The target is the BAR domain of human sorting nexin-9: LVEIEQKCEAVGKFTKAMDDGVKELLTVGQEHWKRCTGPLPKEYQKIGKALQSLATVFSSSGYQGETDLNDAITEAGKTYEEIASLVAEQPKKDLHFLMECNHEYKGFLGCFPDIIGTHKGAIEKVKESDKLVATSKITLQDKQNMVKRVSIMSYALQAEMNHFHSNRIYDYNSVIRLYLEQQVQFYETIAEKLRQALSRFPVM

The starting nanobody, numbered sequentially rather than by an antibody scheme, is: QLQLVESGGGLVQAGGSMRLSCAASGSIRYYFMGWHRQAPGKQRELVAAILPRGAGYDDSVKGRFTISRDNTKNTVYLQMNSLKVEDTAVYYCARYLSESGPWDYWGQGTQVTVSS

Predicted starting complex, target first:
């Protein structure tokens, strides 16, 4: 009984801690999504527009030797506008799937308080059973059935947790791998666009 | 009130198989569900319990009985193989309450009779 109670408490502690962690990741992820789809692309657009405006000003100078520079600055500005679009679209490619996985686990984790409460209630009945037998409120057979119930429930809960951990390990490995793969592709695409823009500016 | 209705019982020869069903009027998805049995002159005893995926069994039925569930149909099943005469009983489906301790909802039961 002590071992069963300790196992039940361990499940409750882990599932509560994981619930807190999943909720925090959802909160941070939602705020990051908002930045990626609003303010952050606008900052890149502003840099892009500012560069293009500067190139327009330079072109108004009347000086004949600056066409290559002004064209290069214009293209760098357009590059930043392209980066703005990439940033805005990125959460759909990576963050979305991580958030969906966490939403699914948040739902499942919300059910553990009731499961744990049911098991704890049965355990408490067994702890009180000697007194109840002594006062003829239950029979010895009733006590033996209470002990059997707790044992069967404990085994079911441990089997449930084995499935939960196995599924969790697979799911989080898969979704975090996908997230990181998409993040790598995102930054590689940005780096290549910047290299192309840089190529228009010779070492002088 | 949650209502539980058992079906699938009947007469079967020893060594045979039978599947019991328990249809619930409401959701069973995130609750302990169980099959109990009561033989003539004996007290009701738990034989199997199930959570969404994990299951537990009394030693007397391990390897022979399998509890399962279909949450979309709000139904719990008990597959009984290699039946013995001592498995003869009324079988009851139950759902356990979480906050009031083991205050259970019970079905009316289905009779299983195993003949030699």

All structures and outcomes described here are computed predictions, and none has been measured.

The first design makes the binder substitutions R53D, G101N and P102E, and ranks worse than the starting nanobody, which serves as the baseline. In CDR3, N101 gains contacts with target G121 and K125, and E102 forms salt bridges with target K125 and R149. In CDR2, D53 keeps the backbone hydrogen bond to target E160 but brings a negative charge close to that glutamate. This repulsion, or packing lost elsewhere against target F108 and K148, may offset the new contacts.

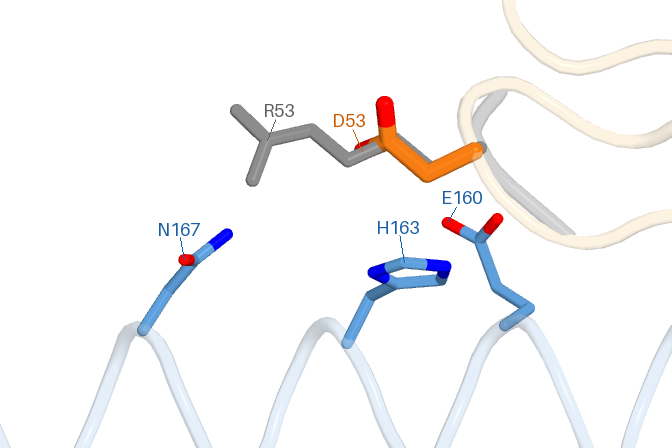
R53D beside target E160, H163 and N167, with the old side chain gray, the new one orange and target residues blue. These views use one predicted model apiece and draw its polar contacts as dashes; the text goes by what most predictions agree on, which may be fewer bonds.

G56W, E99N and P102L give a large predicted loss. In the baseline, G56 of CDR2 just grazes target I152, Y155 and A156, while the two CDR3 positions make little or no contact. The variant cannot be placed reliably, perhaps because tryptophan does not fit where glycine lies against the helix.

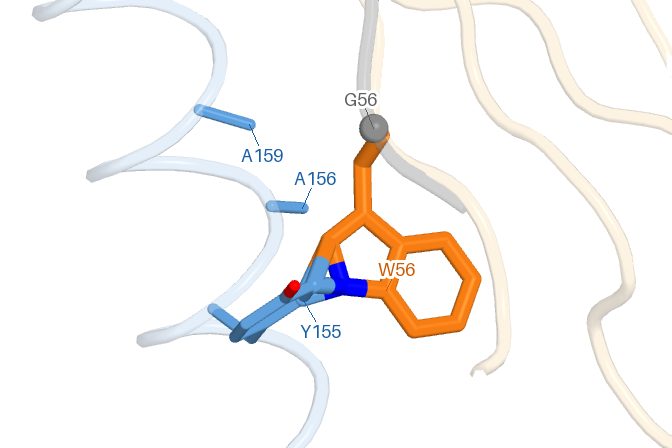
G56W with target Y155, A156 and A159, the old binder overlaid on the new pose.

The design with L51W, A55Y and G101T ranks far worse. Binder L51 originally rests against target I115, L157 and E160, and A55 skims Y155, A156 and A159. Two added aromatic side chains could crowd this face of CDR2, although the new pose is too uncertain to show it.

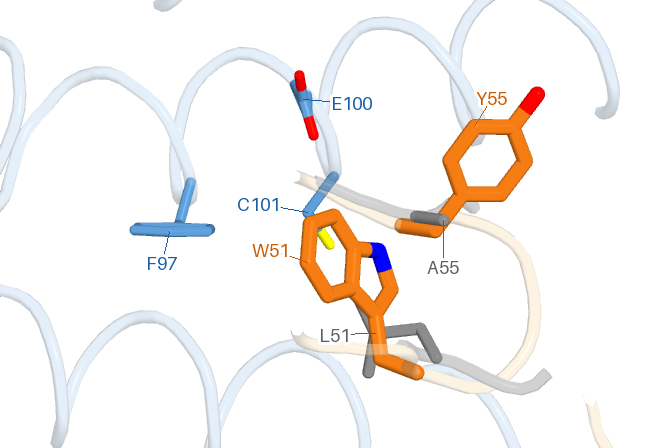
L51W and A55Y with target F97, E100 and C101, the old binder overlaid on the new pose.

With G54W, G56W and P102S, the nanobody comes out far behind in the prediction. Binder G54 normally hydrogen-bonds to target E160 through its backbone, and no dependable pose remains here. Glycine allows close approach and unusual backbone angles, either of which CDR2 may need.

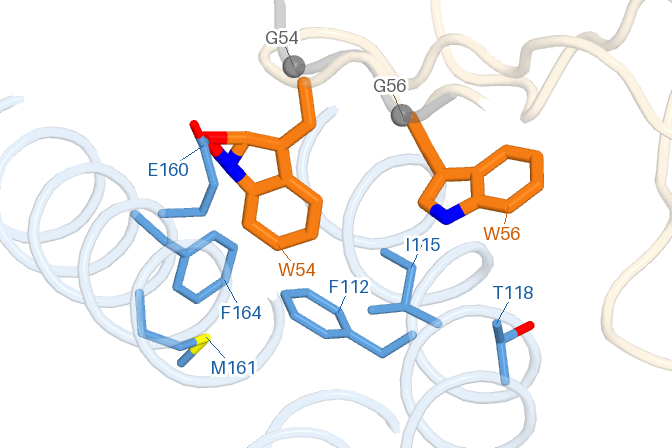
G54W and G56W with target residues including I115, E160 and F164, the old binder overlaid on the new pose.

G54F, G56R and D58E make the design far less likely to bind, by the model. Both glycines again give way to large residues, and the acid that pairs with target K148 is lengthened. The pose is unresolved, but the preceding designs cast suspicion on the glycine replacements.

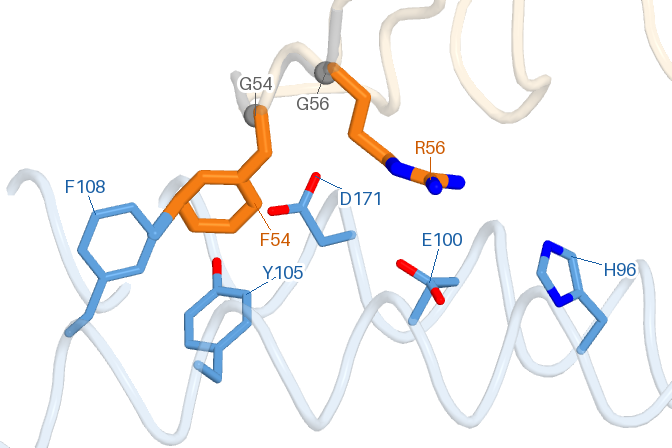
G54F and G56R with target residues including H96, Y105 and F108, the old binder overlaid on the new pose.

Combining L51I, R53D and Y96W produces a predicted loss. In CDR3, W96 adds target A122 and M153 to the tyrosine's contacts with T118 and R149. However, binder I51 loses target I115, binder Y30 loses target F108, and D53 again sits near a like charge. The broader packing at position 96 appears not to compensate.

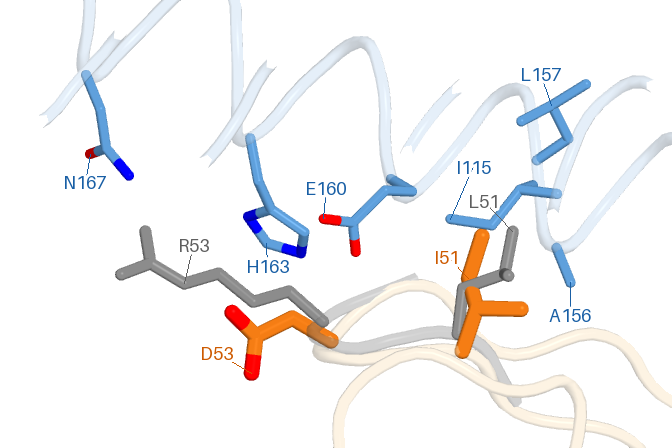
L51I and R53D with target I115, A156, L157, E160, H163 and N167.

A nanobody carrying F32M, P52E and P102Y is expected to be a weaker binder. The F32 ring in CDR1 covers target I115, T118 and M153, whereas methionine only brushes M153. Binder E52 exchanges packing on target E160 for a backbone hydrogen bond, and Y102 finds no lasting partner. Reduced hydrophobic coverage is a plausible cause.

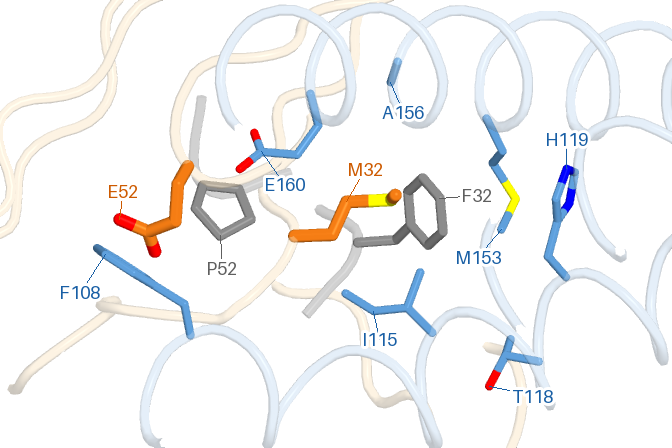
F32M and P52E with target residues including I115, T118, M153 and E160.

F32W, L51Y and P52N leave the ranking about level, and the baseline stands. Binder W32 retains the phenylalanine's contacts, reaches target A156 and L157, and hydrogen-bonds to the backbone of target I115. Binder Y51 gives up target L157, while N52 adds a hydrogen bond to target E160. A larger ring at position 32 therefore seems tolerable in this combination.

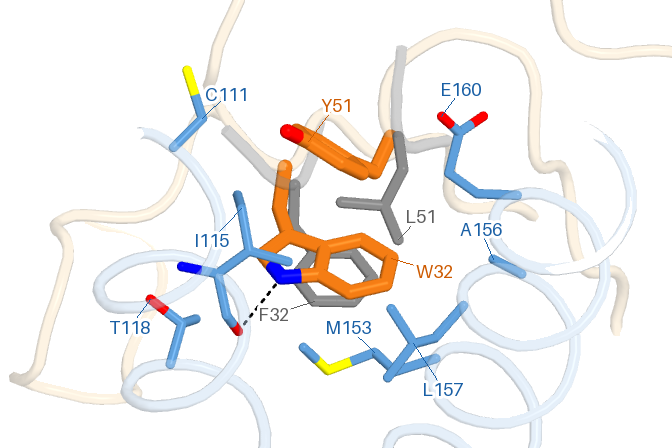
F32W and L51Y with target residues including I115, T118, M153, L157 and E160.

L51I, R53D and S98P also bring no clear predicted change and are not kept. This time binder I51 holds all the leucine's contacts and adds target A156. P98 in CDR3 loses the serine's backbone hydrogen bond to target T118, but neighboring E99 gains one to target G117. These shifts may roughly cancel.

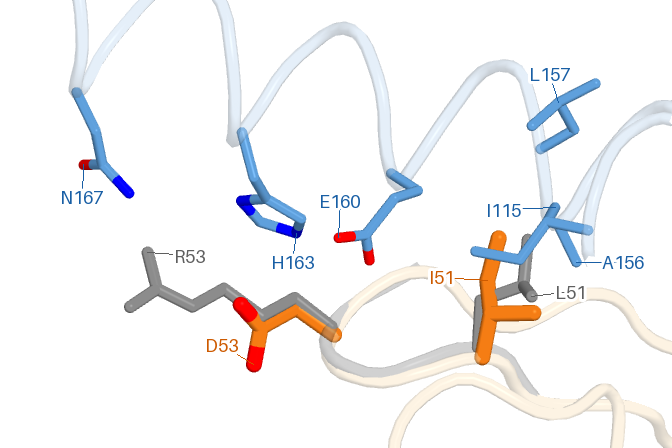
L51I and R53D with target I115, A156, L157, E160, H163 and N167.

Y30F, S100E and G101N yield a predicted gain, and all three enter the baseline. F30 in CDR1 stays against target C111 but lacks the tyrosine's contact with target F108. Neither E100 nor N101 of the binder engages the target consistently, so the contacts do not explain the gain.

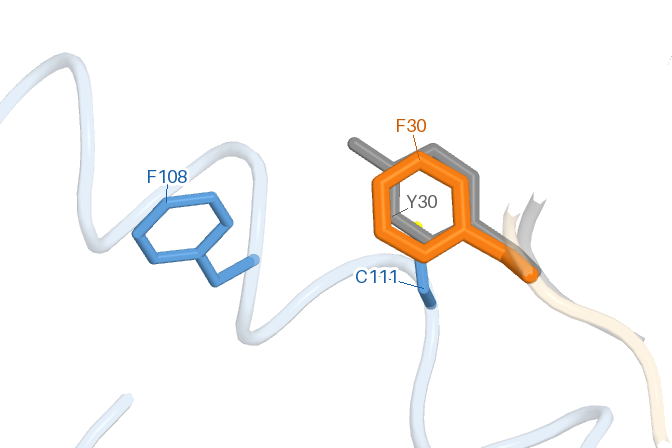
Y30F with target F108 and C111.

Against this baseline, F30V, F32I and R53G rank far worse. Binder V30 leaves target C111, I32 hardly reaches target T118 and M153, and G53 loses the arginine's contacts with target E160 and H163. The nanobody shifts, breaking the hydrogen bond from its G54 to target E160. Shrinking three interface side chains together probably removes support for both CDR1 and CDR2.

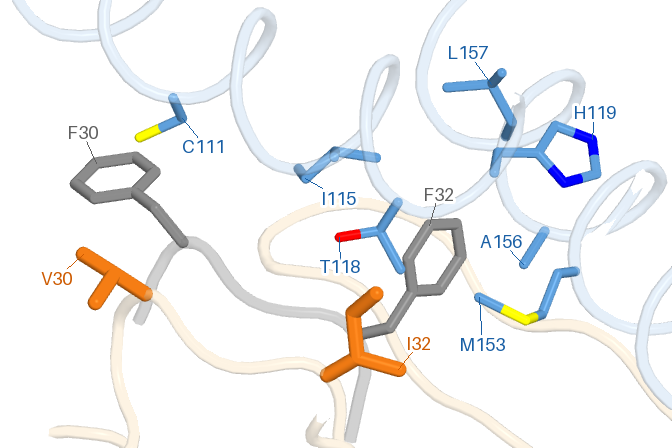
F32I and F30V with target residues including C111, I115, T118 and M153.

The design with R53D, L97G and P102E comes out ahead in the prediction and becomes the baseline. Where proline had no stable partner, binder E102 forms salt bridges with target K125 and R149, and N101 now engages target G121 and K125. L97G removes only a marginal contact. The CDR3 gains may outweigh the salt bridge to target E160 that R53D sacrifices. The first design also had D53, N101 and E102, with similar contacts, yet ranked worse, so F30, G97 or E100 presumably makes the difference.

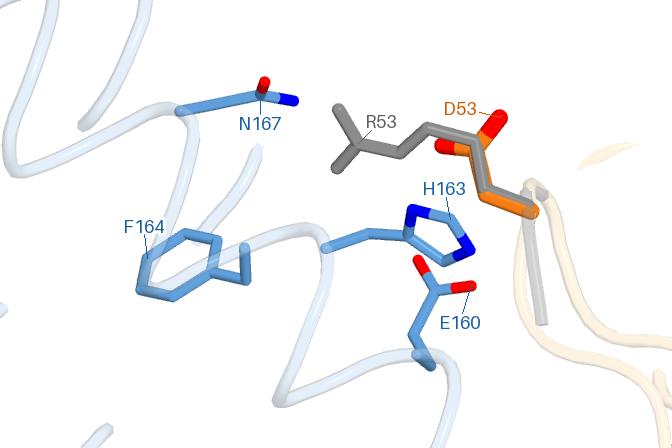
R53D with target E160, H163, F164 and N167.

G54S, Y96W and N101G lead to a large predicted loss. Binder S54 adds hydrogen bonds to target A159 and E160, and W96 adds one to target T118. G101, however, gives up the packing and hydrogen bonds at target G121 and K125, and binder F32 separates from target T118. A loosened CDR3 or strain at position 54 could be responsible, and the added bonds do not rescue the design.

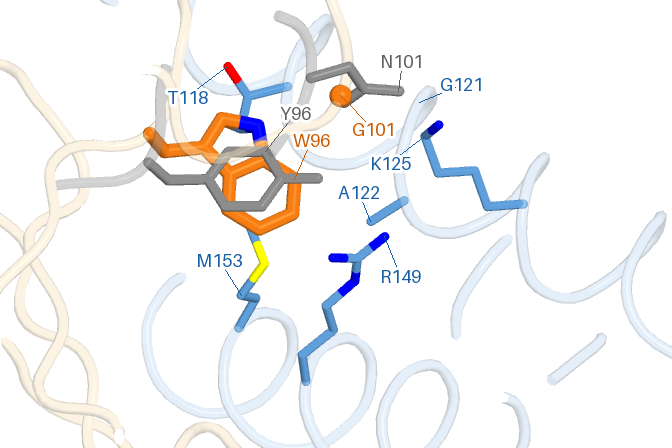
Y96W and N101G with target T118, G121, A122, K125, R149 and M153.

With L51I, P52I and D104A, the nanobody is expected to be a stronger binder, and all three are carried forward. Binder I52 reaches target F108 and I115 as well as E160, the proline's only partner. Binder I51 trades target E160 for A156, and position 104 has no persistent contact before or after. In CDR1, F30 and F32 gain target I115 and H119, respectively. Fuller hydrophobic packing seems to outweigh the contacts lost at target K148 and H163.

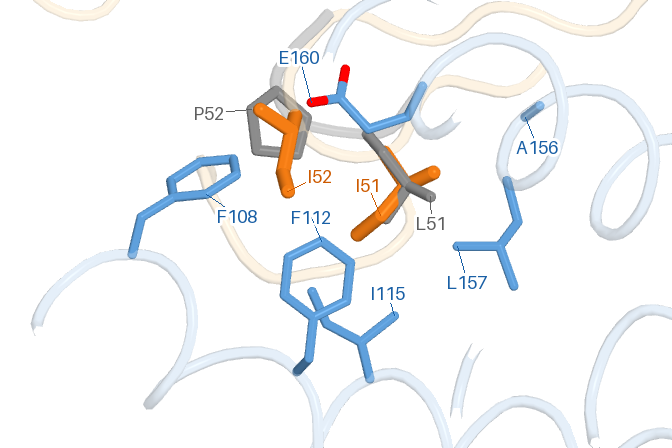
L51I and P52I with target F108, F112, I115, A156, L157 and E160.

G56V, S98Y and E102I put the design far behind in the prediction. They add bulk beside target I152, Y155 and A156, enlarge the serine resting on target T118, and remove the charge paired with target K125. Any of these could matter, and no trustworthy pose is available to separate them.

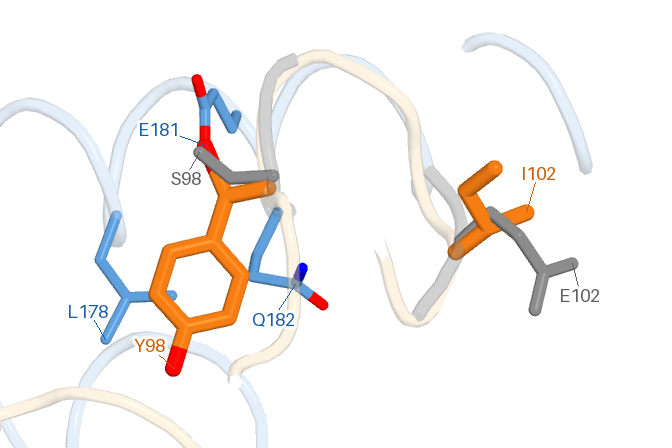
S98Y and E102I with target L178, E181 and Q182, the old binder overlaid on the new pose.

A design bearing I51Y, G54T and N101F is much less likely to bind, by the model. In the baseline, these positions supply packing around target I115, a backbone bond to target E160, and hydrogen bonds to target G121, A122 and K125. The new placement is uncertain, but branched threonine may distort CDR2, and phenylalanine cannot reproduce asparagine's side-chain hydrogen bonds.

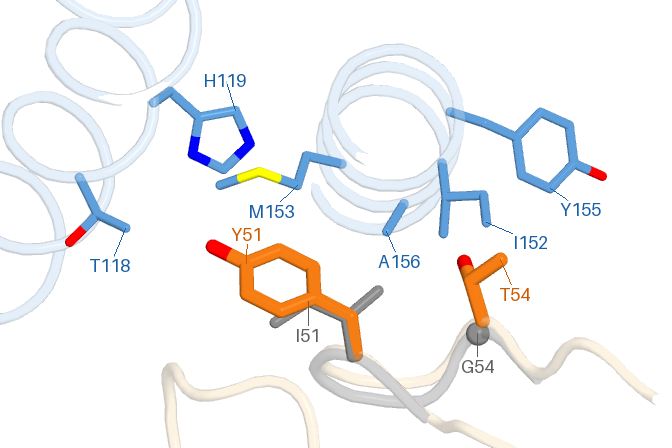
I51Y and G54T with target residues including T118, I152, M153 and A156, the old binder overlaid on the new pose.

The best design overall carries Y30F, L51I, P52I, R53D, L97G, S100E, G101N, P102E and D104A. It ranks far better than the start, and its interface is predicted with confidence.

Its sequence is: QLQLVESGGGLVQAGGSMRLSCAASGSIRFYFMGWHRQAPGKQRELVAAIIIDGAGYDDSVKGRFTISRDNTKNTVYLQMNSLKVEDTAVYYCARYGSEENEWAYWGQGTQVTVSS

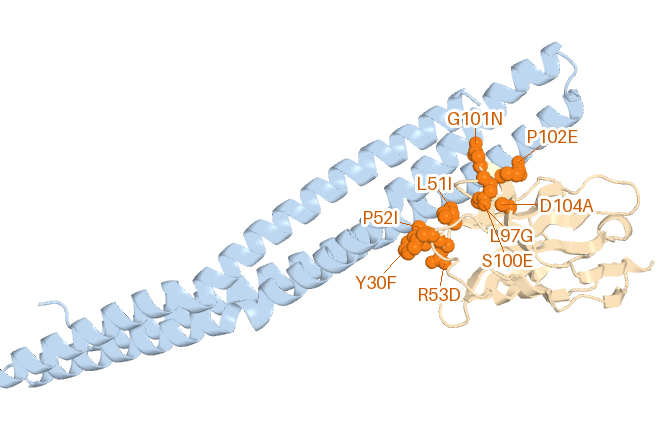
The final complex, with the target pale blue, the binder pale orange and side chains that differ from the start as orange spheres.

Because substitutions came in groups, preferences at single positions remain inferences. The predictions favor a binder that covers the helical surface around target F108, I115, M153 and L157 with nonpolar side chains: aromatic rings at binder positions 30 and 32, and isoleucines at 51 and 52. Binder L46, Y96 and W103 extend this packing over target T118, R149, I152 and M153.

Around that core, the predictions favor asparagine at binder position 101 to bond with the backbone of target G121 and A122, and glutamate at 102 to pair with target K125, although this pair does not guarantee a gain. The best design also joins binder D58 to target K148 and framework Q43 to target D142 and N145. Target E160 is held by the backbone of binder positions 53 and 54, which may explain why aspartate is tolerated at 53.

The clearest thing to avoid is replacing binder G54 or G56, since every design that does so shows a large predicted loss. The predictions also disfavor designs that remove the aromatic ring at position 32 or replace N101 once it engages the target.